# Designing a minibinder against a hemerythrin-like protein

The target is a hemerythrin-like domain-containing protein from Planctomycetales.

Target sequence: MSDRIDRPVTINAAFLQELKEVNQELWQTLDNVRALCGQPLSMRLHSRSLVDLLARLRDLLAMHFALEEAFGYFHHAKEVEPEMDRSAKQLRAQHSPLYLRASELADRAENFWRERDDAMLTAVLPVGVDQFVRDLLQHEAGENELIYRTLYESIGVAD

Starting binder: MISEDEFVEAIIDFLEELLENAEDPLVKYYLRVIIYALERRRGFPREILSFYLEEVREDENLSEEGRRFLISIIEQLIELVDRYERRRRR

Predicted structure:
């Protein structure tokens, strides 16, 4: 039996559309979480919704990472050069810890809601969300840089 | 012999049952991403499983128990895929 390790990357319109839709919903969901966390009264009045949004965010993040890992540009980095491959592996290694942090936020929000602990909800969750967002944005910026470098080098245009 | 779509669906159903019973968040993560990938690329189960086998082996954040569990599951599924592919080509 033969394991096919390398093969042409095929990108089709349906894949690109799904990646775009997941990204849009991911960022909208994150924005909705941040809007609630910025208003302590809104957090307390809509705490069930906040819990549901954080669980959705966690799930959207997993889908986003799955699309990147299984279908995306990470496969191209291996073909370009060793430094690009190392960068891709470092970025992929950030996926499970980011998911874990999203999962912890969702679990923490669920627990605060279940225990009716509005004080801890409003004191703790916004800080955790802000820290998560900063790290996620840094991760996404790193991926954007890798995509730009991969595309630029595969075209072979120095200028 | 069941169709390729029915075969992949059976794998997805099995993984979904494992996911429902899993408690370790990173075990849940890997089950979710494998399921999602299989749903979107139903013609490439061997490639998807092989990719995540390596990702699981290398993930420093997994507990040893979670890692052993996932490796065992993925290796068994790869064996099933290989067996199915052999029978289909006869």
């Amino acid at each position: 039996m033969s394991d096919r390790i390398d093969r042409p990357v095929t990108i089709n319109a349906a894949f690109l559309q799904e990646l775009k839709e997941v990204n849009q919903e991911l960022w909208q969901t994150l924005d909705n979480v941040r809007a609630l966390c910025g208003q302590p009264l809104s957090m307390r009045l809509h705490s069930r919704s906040l819990v549901d949004l954080l669980a959705r965010l966690r799930d959207l993040l997993a889908m986003h990472f799955a699309l990147e890992e299984a279908f995306g540009y990470f496969h191209h980095a291996k073909e370009v050069e060793p430094e690009m491959d190392r960068s891709a592996k470092q970025l992929r290694a950030q996926h499970s810890p980011l998911y874990l942090r999203a999962s912890e936020l969702a679990d923490r929000a669920e627990n605060f809601w279940r225990e009716r602990d509005d004080a801890m909800l409003t004191a703790v969750l916004p800080v955790g969300v802000d820290q998560f967002v900063r790290d996620l944005l840094q991760h996404e910026a790193g991926e954007n840089e890798l995509i730009y470098r991969t595309l630029y080098e595969s075209i072979g245009v120095a200028d | 012999m069941i169709s390729e779509d029915e075969f992949v669906e059976a794998i997805i159903d099995f993984l979904e049952e494992l996911l429902e019973n899993a408690e370790d968040p990173l075990v849940k993560y890997y089950l979710r991403v494998i399921i999602y990938a299989l749903e979107r690329r139903r013609g490439f189960p061997r490639e998807i499983l092989s990719f995540y086998l390596e990702e699981v082996r290398e993930d420093e954040n997994l507990s040893e128990e979670g890692r052993r569990f996932l490796i065992s599951i993925i290796e068994q599924l790869i064996e099933l895929v290989d067996r199915y592919e052999r029978r289909r080509r006869r």

Every structure and binding outcome here is a computer prediction, and none has been measured at the bench.

## Along the binder's second helix

The first mutant combines Y29H, D82V and R86L, and computed binding goes down sharply. The binder's Tyr29, on helix 2, lies against the target's Ala62, Ser96 and Tyr99 and hydrogen bonds to Glu69. The mutant has no reliable placement. Positions 82 and 86 had no lasting target contact, so the smaller, more polar histidine is a suspect, though untested alone.

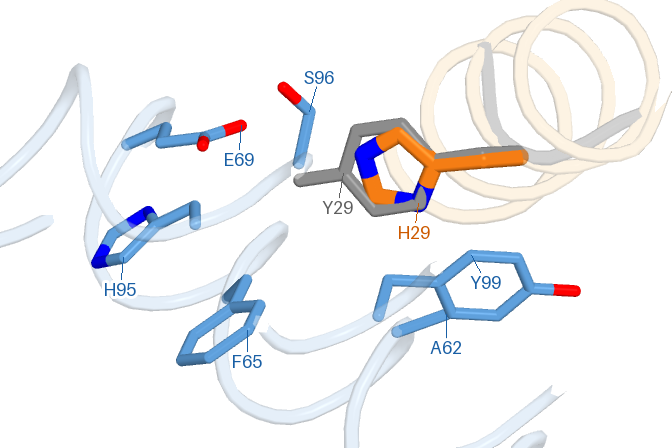
Y29H laid onto the earlier design's pose near Ala62, Glu69 and Tyr99, with the old side chain gray, the new one orange and target residues blue. Only one of the repeated predictions is pictured each time, with dashes for its possible hydrogen bonds; the description keeps to bonds found in a majority of the models.

With R40D, computed binding also plunges. The binder's Arg40 forms a salt bridge with the target's Glu18 and rests against Phe71. Aspartate reverses the charge, probably turning attraction into repulsion, and the binder no longer docks convincingly.

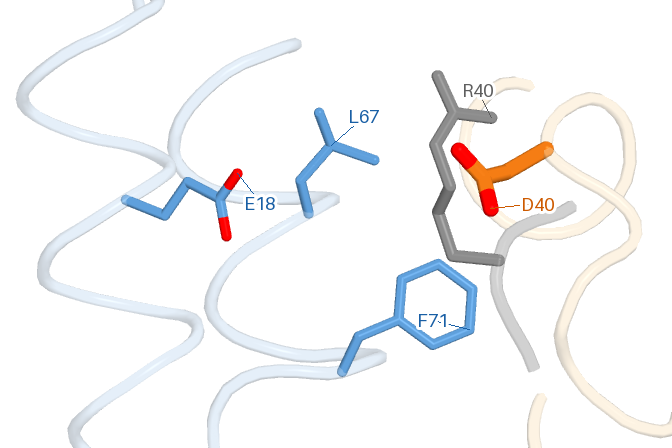
R40D beside the target's Glu18, Leu67 and Phe71.

Pairing R32Y with R40E sends computed binding far down, leaving the pose uncertain. The binder's Arg32 had paired with the target's Asp59 and hydrogen bonded to Tyr99, despite the like-charged Arg58 nearby. Removing it may matter, but another acid facing the target's Glu18 could suffice.

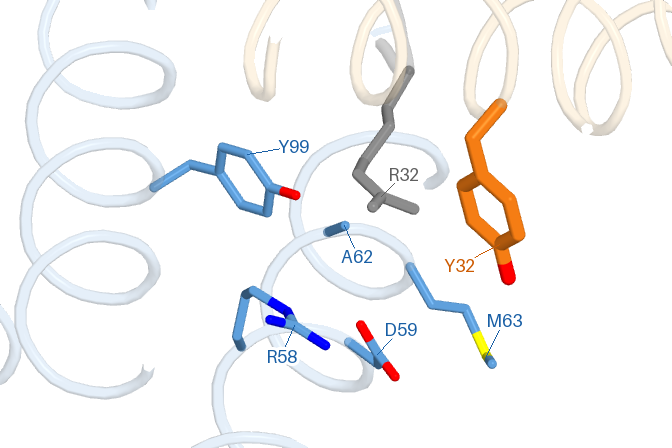
R32Y near the target's Arg58, Asp59 and Tyr99.

Y36R brings a steep fall in computed binding. The binder's Tyr36 covers the target's Met63, Ala66 and Leu67 and hydrogen bonds to Glu18. With arginine, no dependable complex emerges, perhaps because this greasy patch accommodates a charge poorly.

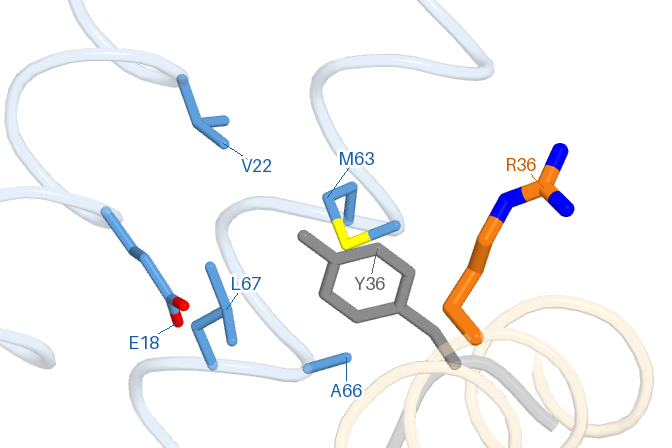
Y36R among the target's Glu18, Met63, Ala66 and Leu67.

## Around the target's Glu69

Computed binding goes down with Y52F. On the binder's helix 3, Tyr52 hydrogen bonds to the target's Glu69. Phenylalanine still touches that residue but lacks the hydroxyl, which suggests the bond itself is valuable.

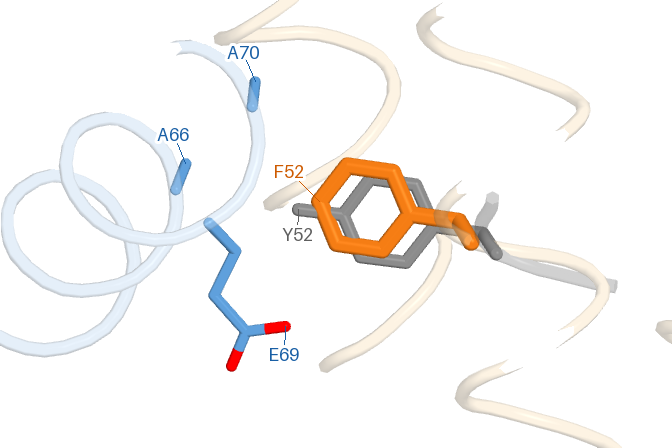
Y52F next to the target's Ala66, Glu69 and Ala70.

Y29F and V33K come together, and computed binding goes up. The binder's Phe29 gives up the hydrogen bond to the target's Glu69, keeps Ala62, Ser96 and Tyr99, and adds Phe65 and His95. Where Val33 touched the target's Ala62 and Ala66, Lys33 runs past Ala66 to form a salt bridge with Glu69.

This looks like a division of labor, with the ring supplying shape and the lysine answering the charge, though neither is tested alone. Elsewhere, the binder's Asn61 reaches the target's Pro97, and Tyr36 loses its bond to Glu18. This mutant becomes the incumbent.

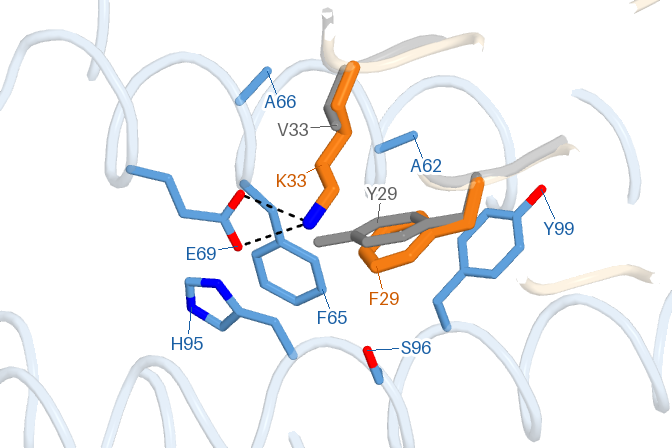
Y29F and V33K with the target's Phe65, Ala66, Glu69 and His95.

## The loop and the surface near the target's Phe71

Combining Y30H, R41Y and F51A takes computed binding far below the incumbent's. In the binder's loop, Arg41 touched the target's Val9 and Phe71 and hydrogen bonded to the Ala70 backbone. Tyrosine meets Leu67 and Phe71 without that bond. The binder's Ala51 loses phenylalanine's contact with Glu69 and Arg92, while His30 loses a faint one with Ser96. The binder's Tyr52 also switches from Glu69 to the Ala66 backbone, so several losses may add up.

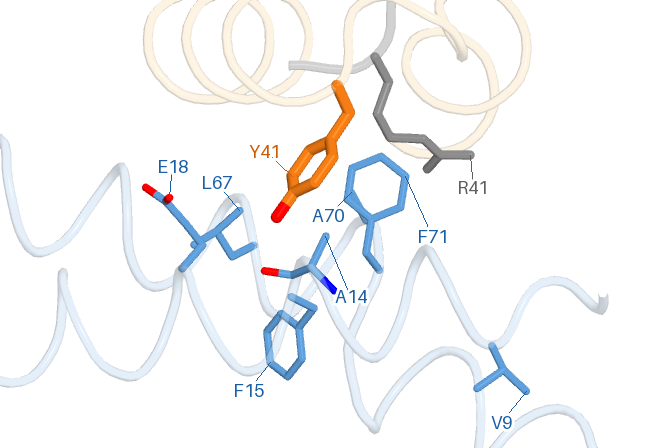
R41Y near the target's Val9, Leu67, Ala70 and Phe71.

L26I, R40E and R41K together cut computed binding heavily, and the binder finds no clear position. Its Leu26 had rested on the target's Ser96 and Leu100. The changes at 26 and 41 are chemically mild, making the acid opposite the target's Glu18 the likeliest cause.

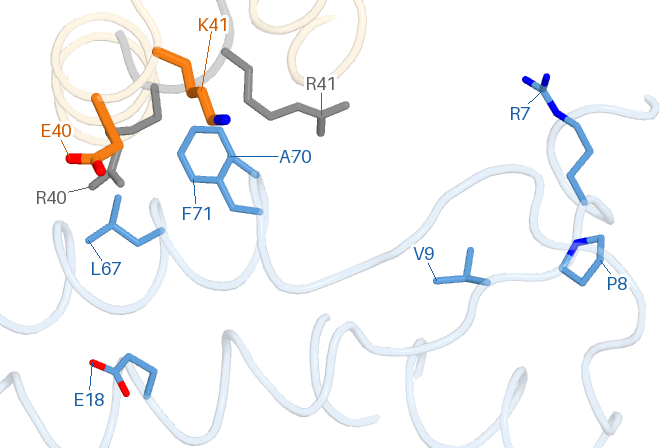
R41K and R40E near the target's Val9, Glu18, Ala70 and Phe71.

For Y36K with R41S, computed binding goes down. The binder's Lys36 keeps contact with the target's Met63, Ala66 and Leu67 and even gains a salt bridge to Glu18. Ser41, however, loses Val9 and the Ala70 backbone bond, and only grazes Phe71. The new bridge may not repay those losses or the cost of a charge on a nonpolar patch.

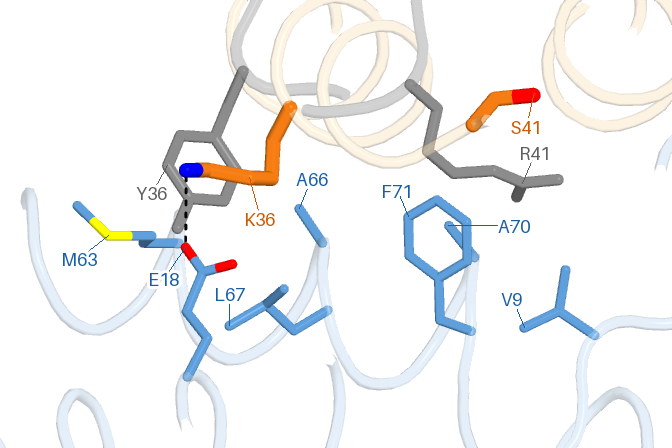
Y36K and R41S with the target's Glu18, Met63, Leu67 and Phe71.

## Toward the target's Ser96 and Leu100

P25L lowers computed binding. The binder's Pro25, at the start of helix 2, touches the target's Leu100. Leucine keeps that contact and adds Ser103, so contacts don't explain the drop. Proline's rigidity may help set up the helix.

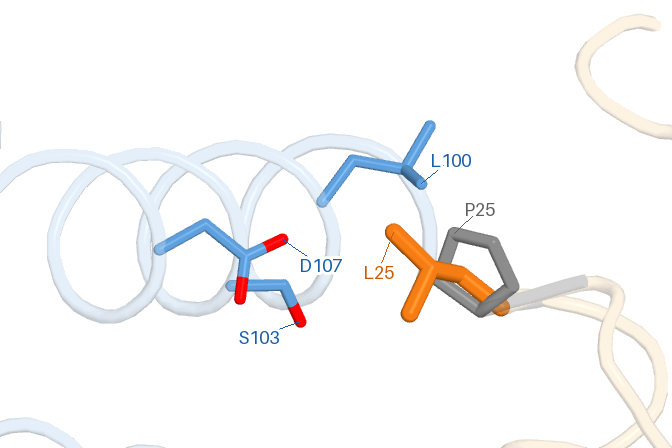
P25L beside the target's Leu100, Ser103 and Asp107.

A large drop in computed binding follows F29Y, Y30N and Y52F. The binder's restored Tyr29 loses the target's His95 without regaining its bond to Glu69, and Asn30 gives up a slight touch on Ser96. Phe52 moves from the target's Glu69 to Ala70, while the binder's Leu26 and Asn61 also shed contacts. Y52F already hurt alone, so it probably contributes.

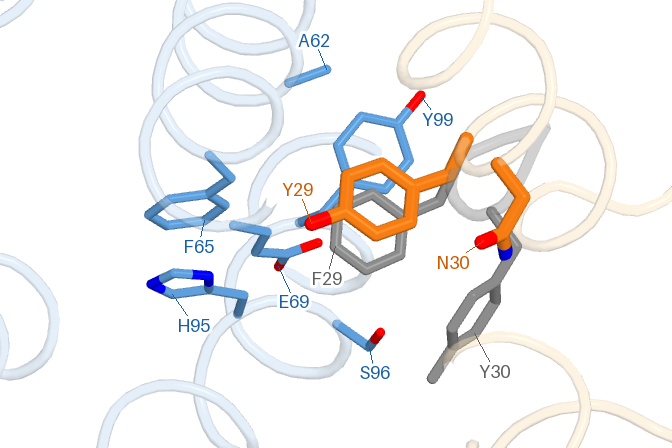
F29Y and Y30N near the target's Phe65, Glu69, His95 and Ser96.

## The margins of the interface

R89Q leaves computed binding about where it was. Neither residue at this spot on the binder's helix 4 makes lasting contact with the target, and the incumbent stays.

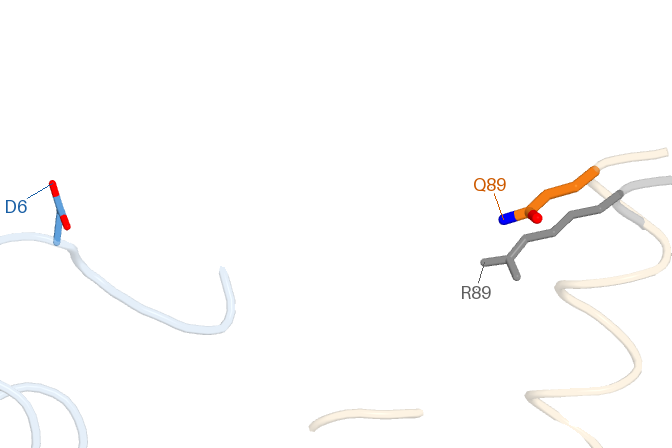
R89Q with the target's Asp6.

Under Y30R and E47M, computed binding falls steeply and the docking becomes unreliable. The binder's Tyr30 and Glu47 only brushed the target's Ser96 and Asp6, respectively, which is too little to explain the result.

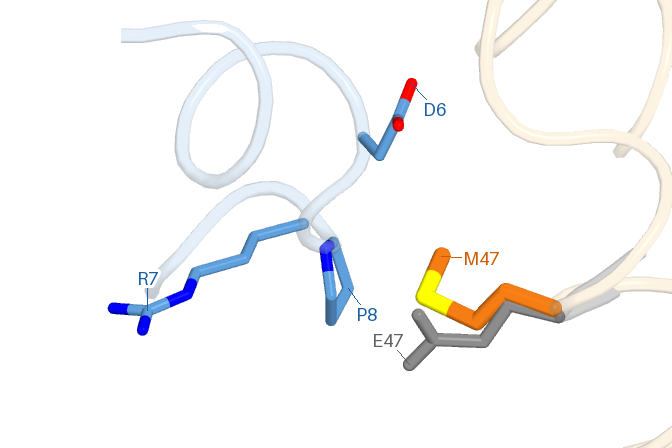
E47M laid onto the earlier design's pose, near the target's Asp6, Arg7 and Pro8.

## The charged face of helix 2

Next come K33T and R40L, and computed binding goes down a long way. The changes remove the binder's salt bridges to the target's Glu69 and Glu18 at once, and no trustworthy pose remains. Leaving both acids without these partners may be too costly.

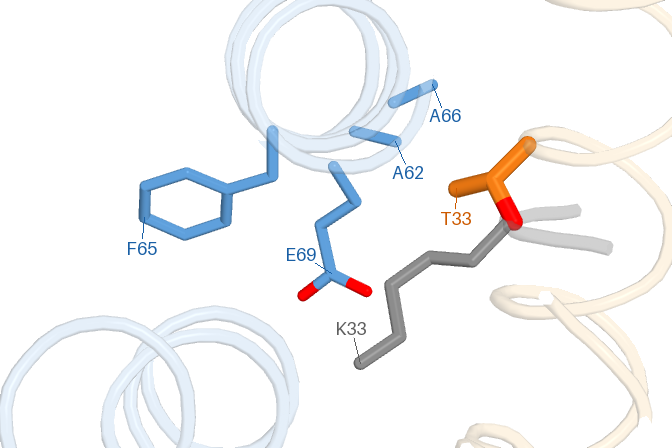
K33T near the target's Ala62, Phe65, Ala66 and Glu69.

With E39A, computed binding goes up. Neither glutamate nor alanine here holds a contact with the target, so the interface offers no direct explanation. Alanine may stabilize the binder's helix, or removing an acid may help near an acidic surface. This mutant is the new incumbent.

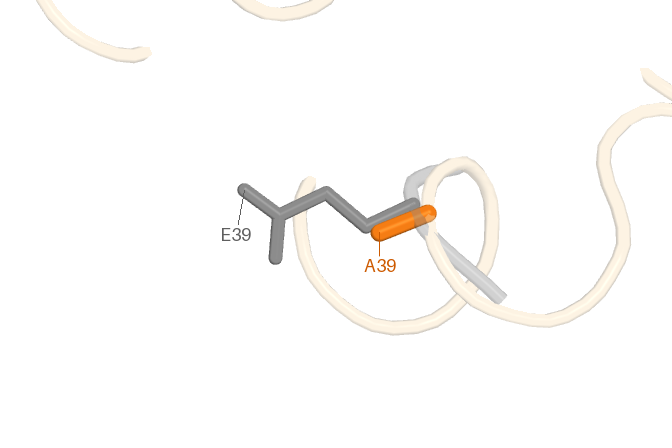
E39A, with no target residue close enough to be drawn.

R32T, Y36V and R41N together raise computed binding again, and the pose shifts. The binder's Thr32 abandons arginine's salt bridge to the target's Asp59 and its contact with Ala62. Val36 still covers Met63, Ala66 and Leu67, without the bond to Glu18 that tyrosine has regained in the incumbent. Asn41 hydrogen bonds to the target's Ala70 backbone, whereas Arg41 by now only skims Phe71.

The binder's Phe51 and Tyr52 stop pressing against the target's Glu69, though Tyr52 keeps its hydrogen bond, and the binder's Glu55 no longer crowds that like charge. Smaller side chains may let the helix settle better, but no change can be credited alone. All three carry forward.

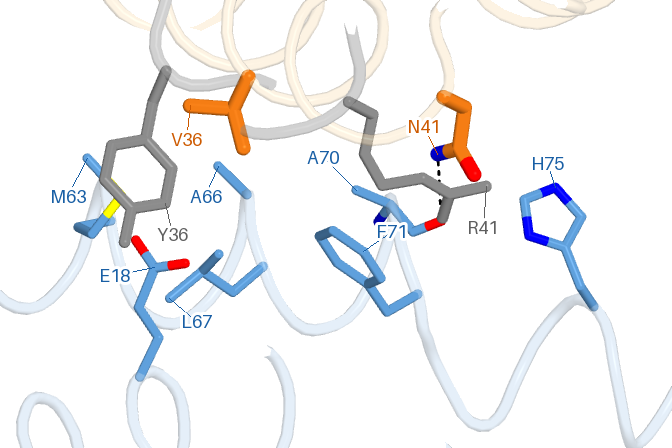
Y36V and R41N with the target's Met63, Ala66, Leu67 and Ala70.

R40Y makes little difference to computed binding. The binder trades its salt bridge with the target's Glu18 for a ring against Leu67. The bridge therefore seems replaceable, at least in this pose. The incumbent keeps Arg40.

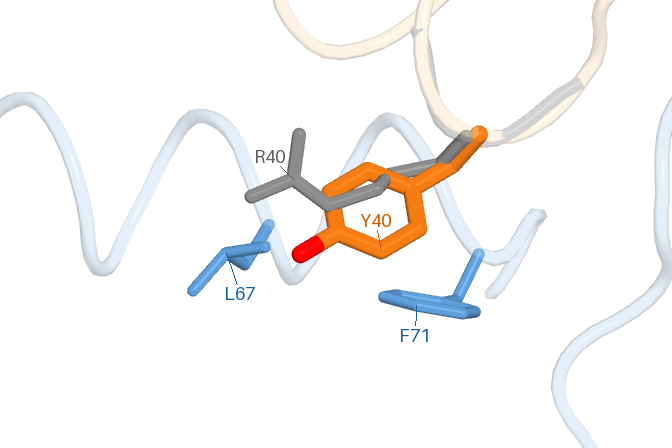
R40Y beside the target's Leu67 and Phe71, with the old binder laid onto the new pose.

## What this target wants

The best design carries Y29F, R32T, V33K, Y36V, E39A and R41N. Its computed binding is far above the starting binder's, and its interface is predicted with confidence.

Final binder: MISEDEFVEAIIDFLEELLENAEDPLVKFYLTKIIVALARNRGFPREILSFYLEEVREDENLSEEGRRFLISIIEQLIELVDRYERRRRR

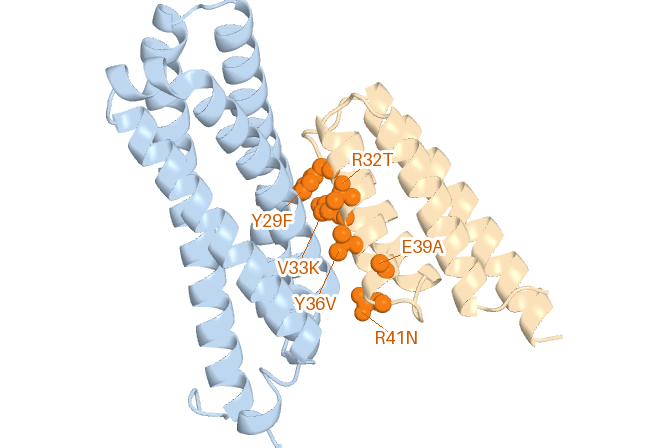
The final complex, with the target pale blue, the binder pale orange and side chains that differ from the start as orange spheres.

The predictions favor a nonpolar stripe along the binder's helix 2: Pro25 and Leu26 against the target's Leu100, Phe29 among Ala62, Phe65, His95, Ser96 and Tyr99, and an uncharged residue such as Val36 over Met63, Ala66 and Leu67.

Around that stripe, they favor polar partners. The target's Glu69 takes a salt bridge from the binder's Lys33 and a hydrogen bond from Tyr52, and its Ala70 backbone bonds to Asn41. Binder position 40 accepts arginine or, in the final pose, tyrosine. The binder's Glu55 and Glu58 pair with the target's Arg92 and Lys89, while Phe51 rests on Arg92, Asp59 bonds to Ser96 and Asn61 meets Pro97 and Leu100. Just off the interface, alanine is preferred to glutamate at binder position 39.

In the binder, the predictions argue against an acid at 40, a positive charge at 36, leucine in place of Pro25, and removing the hydroxyl of Tyr52.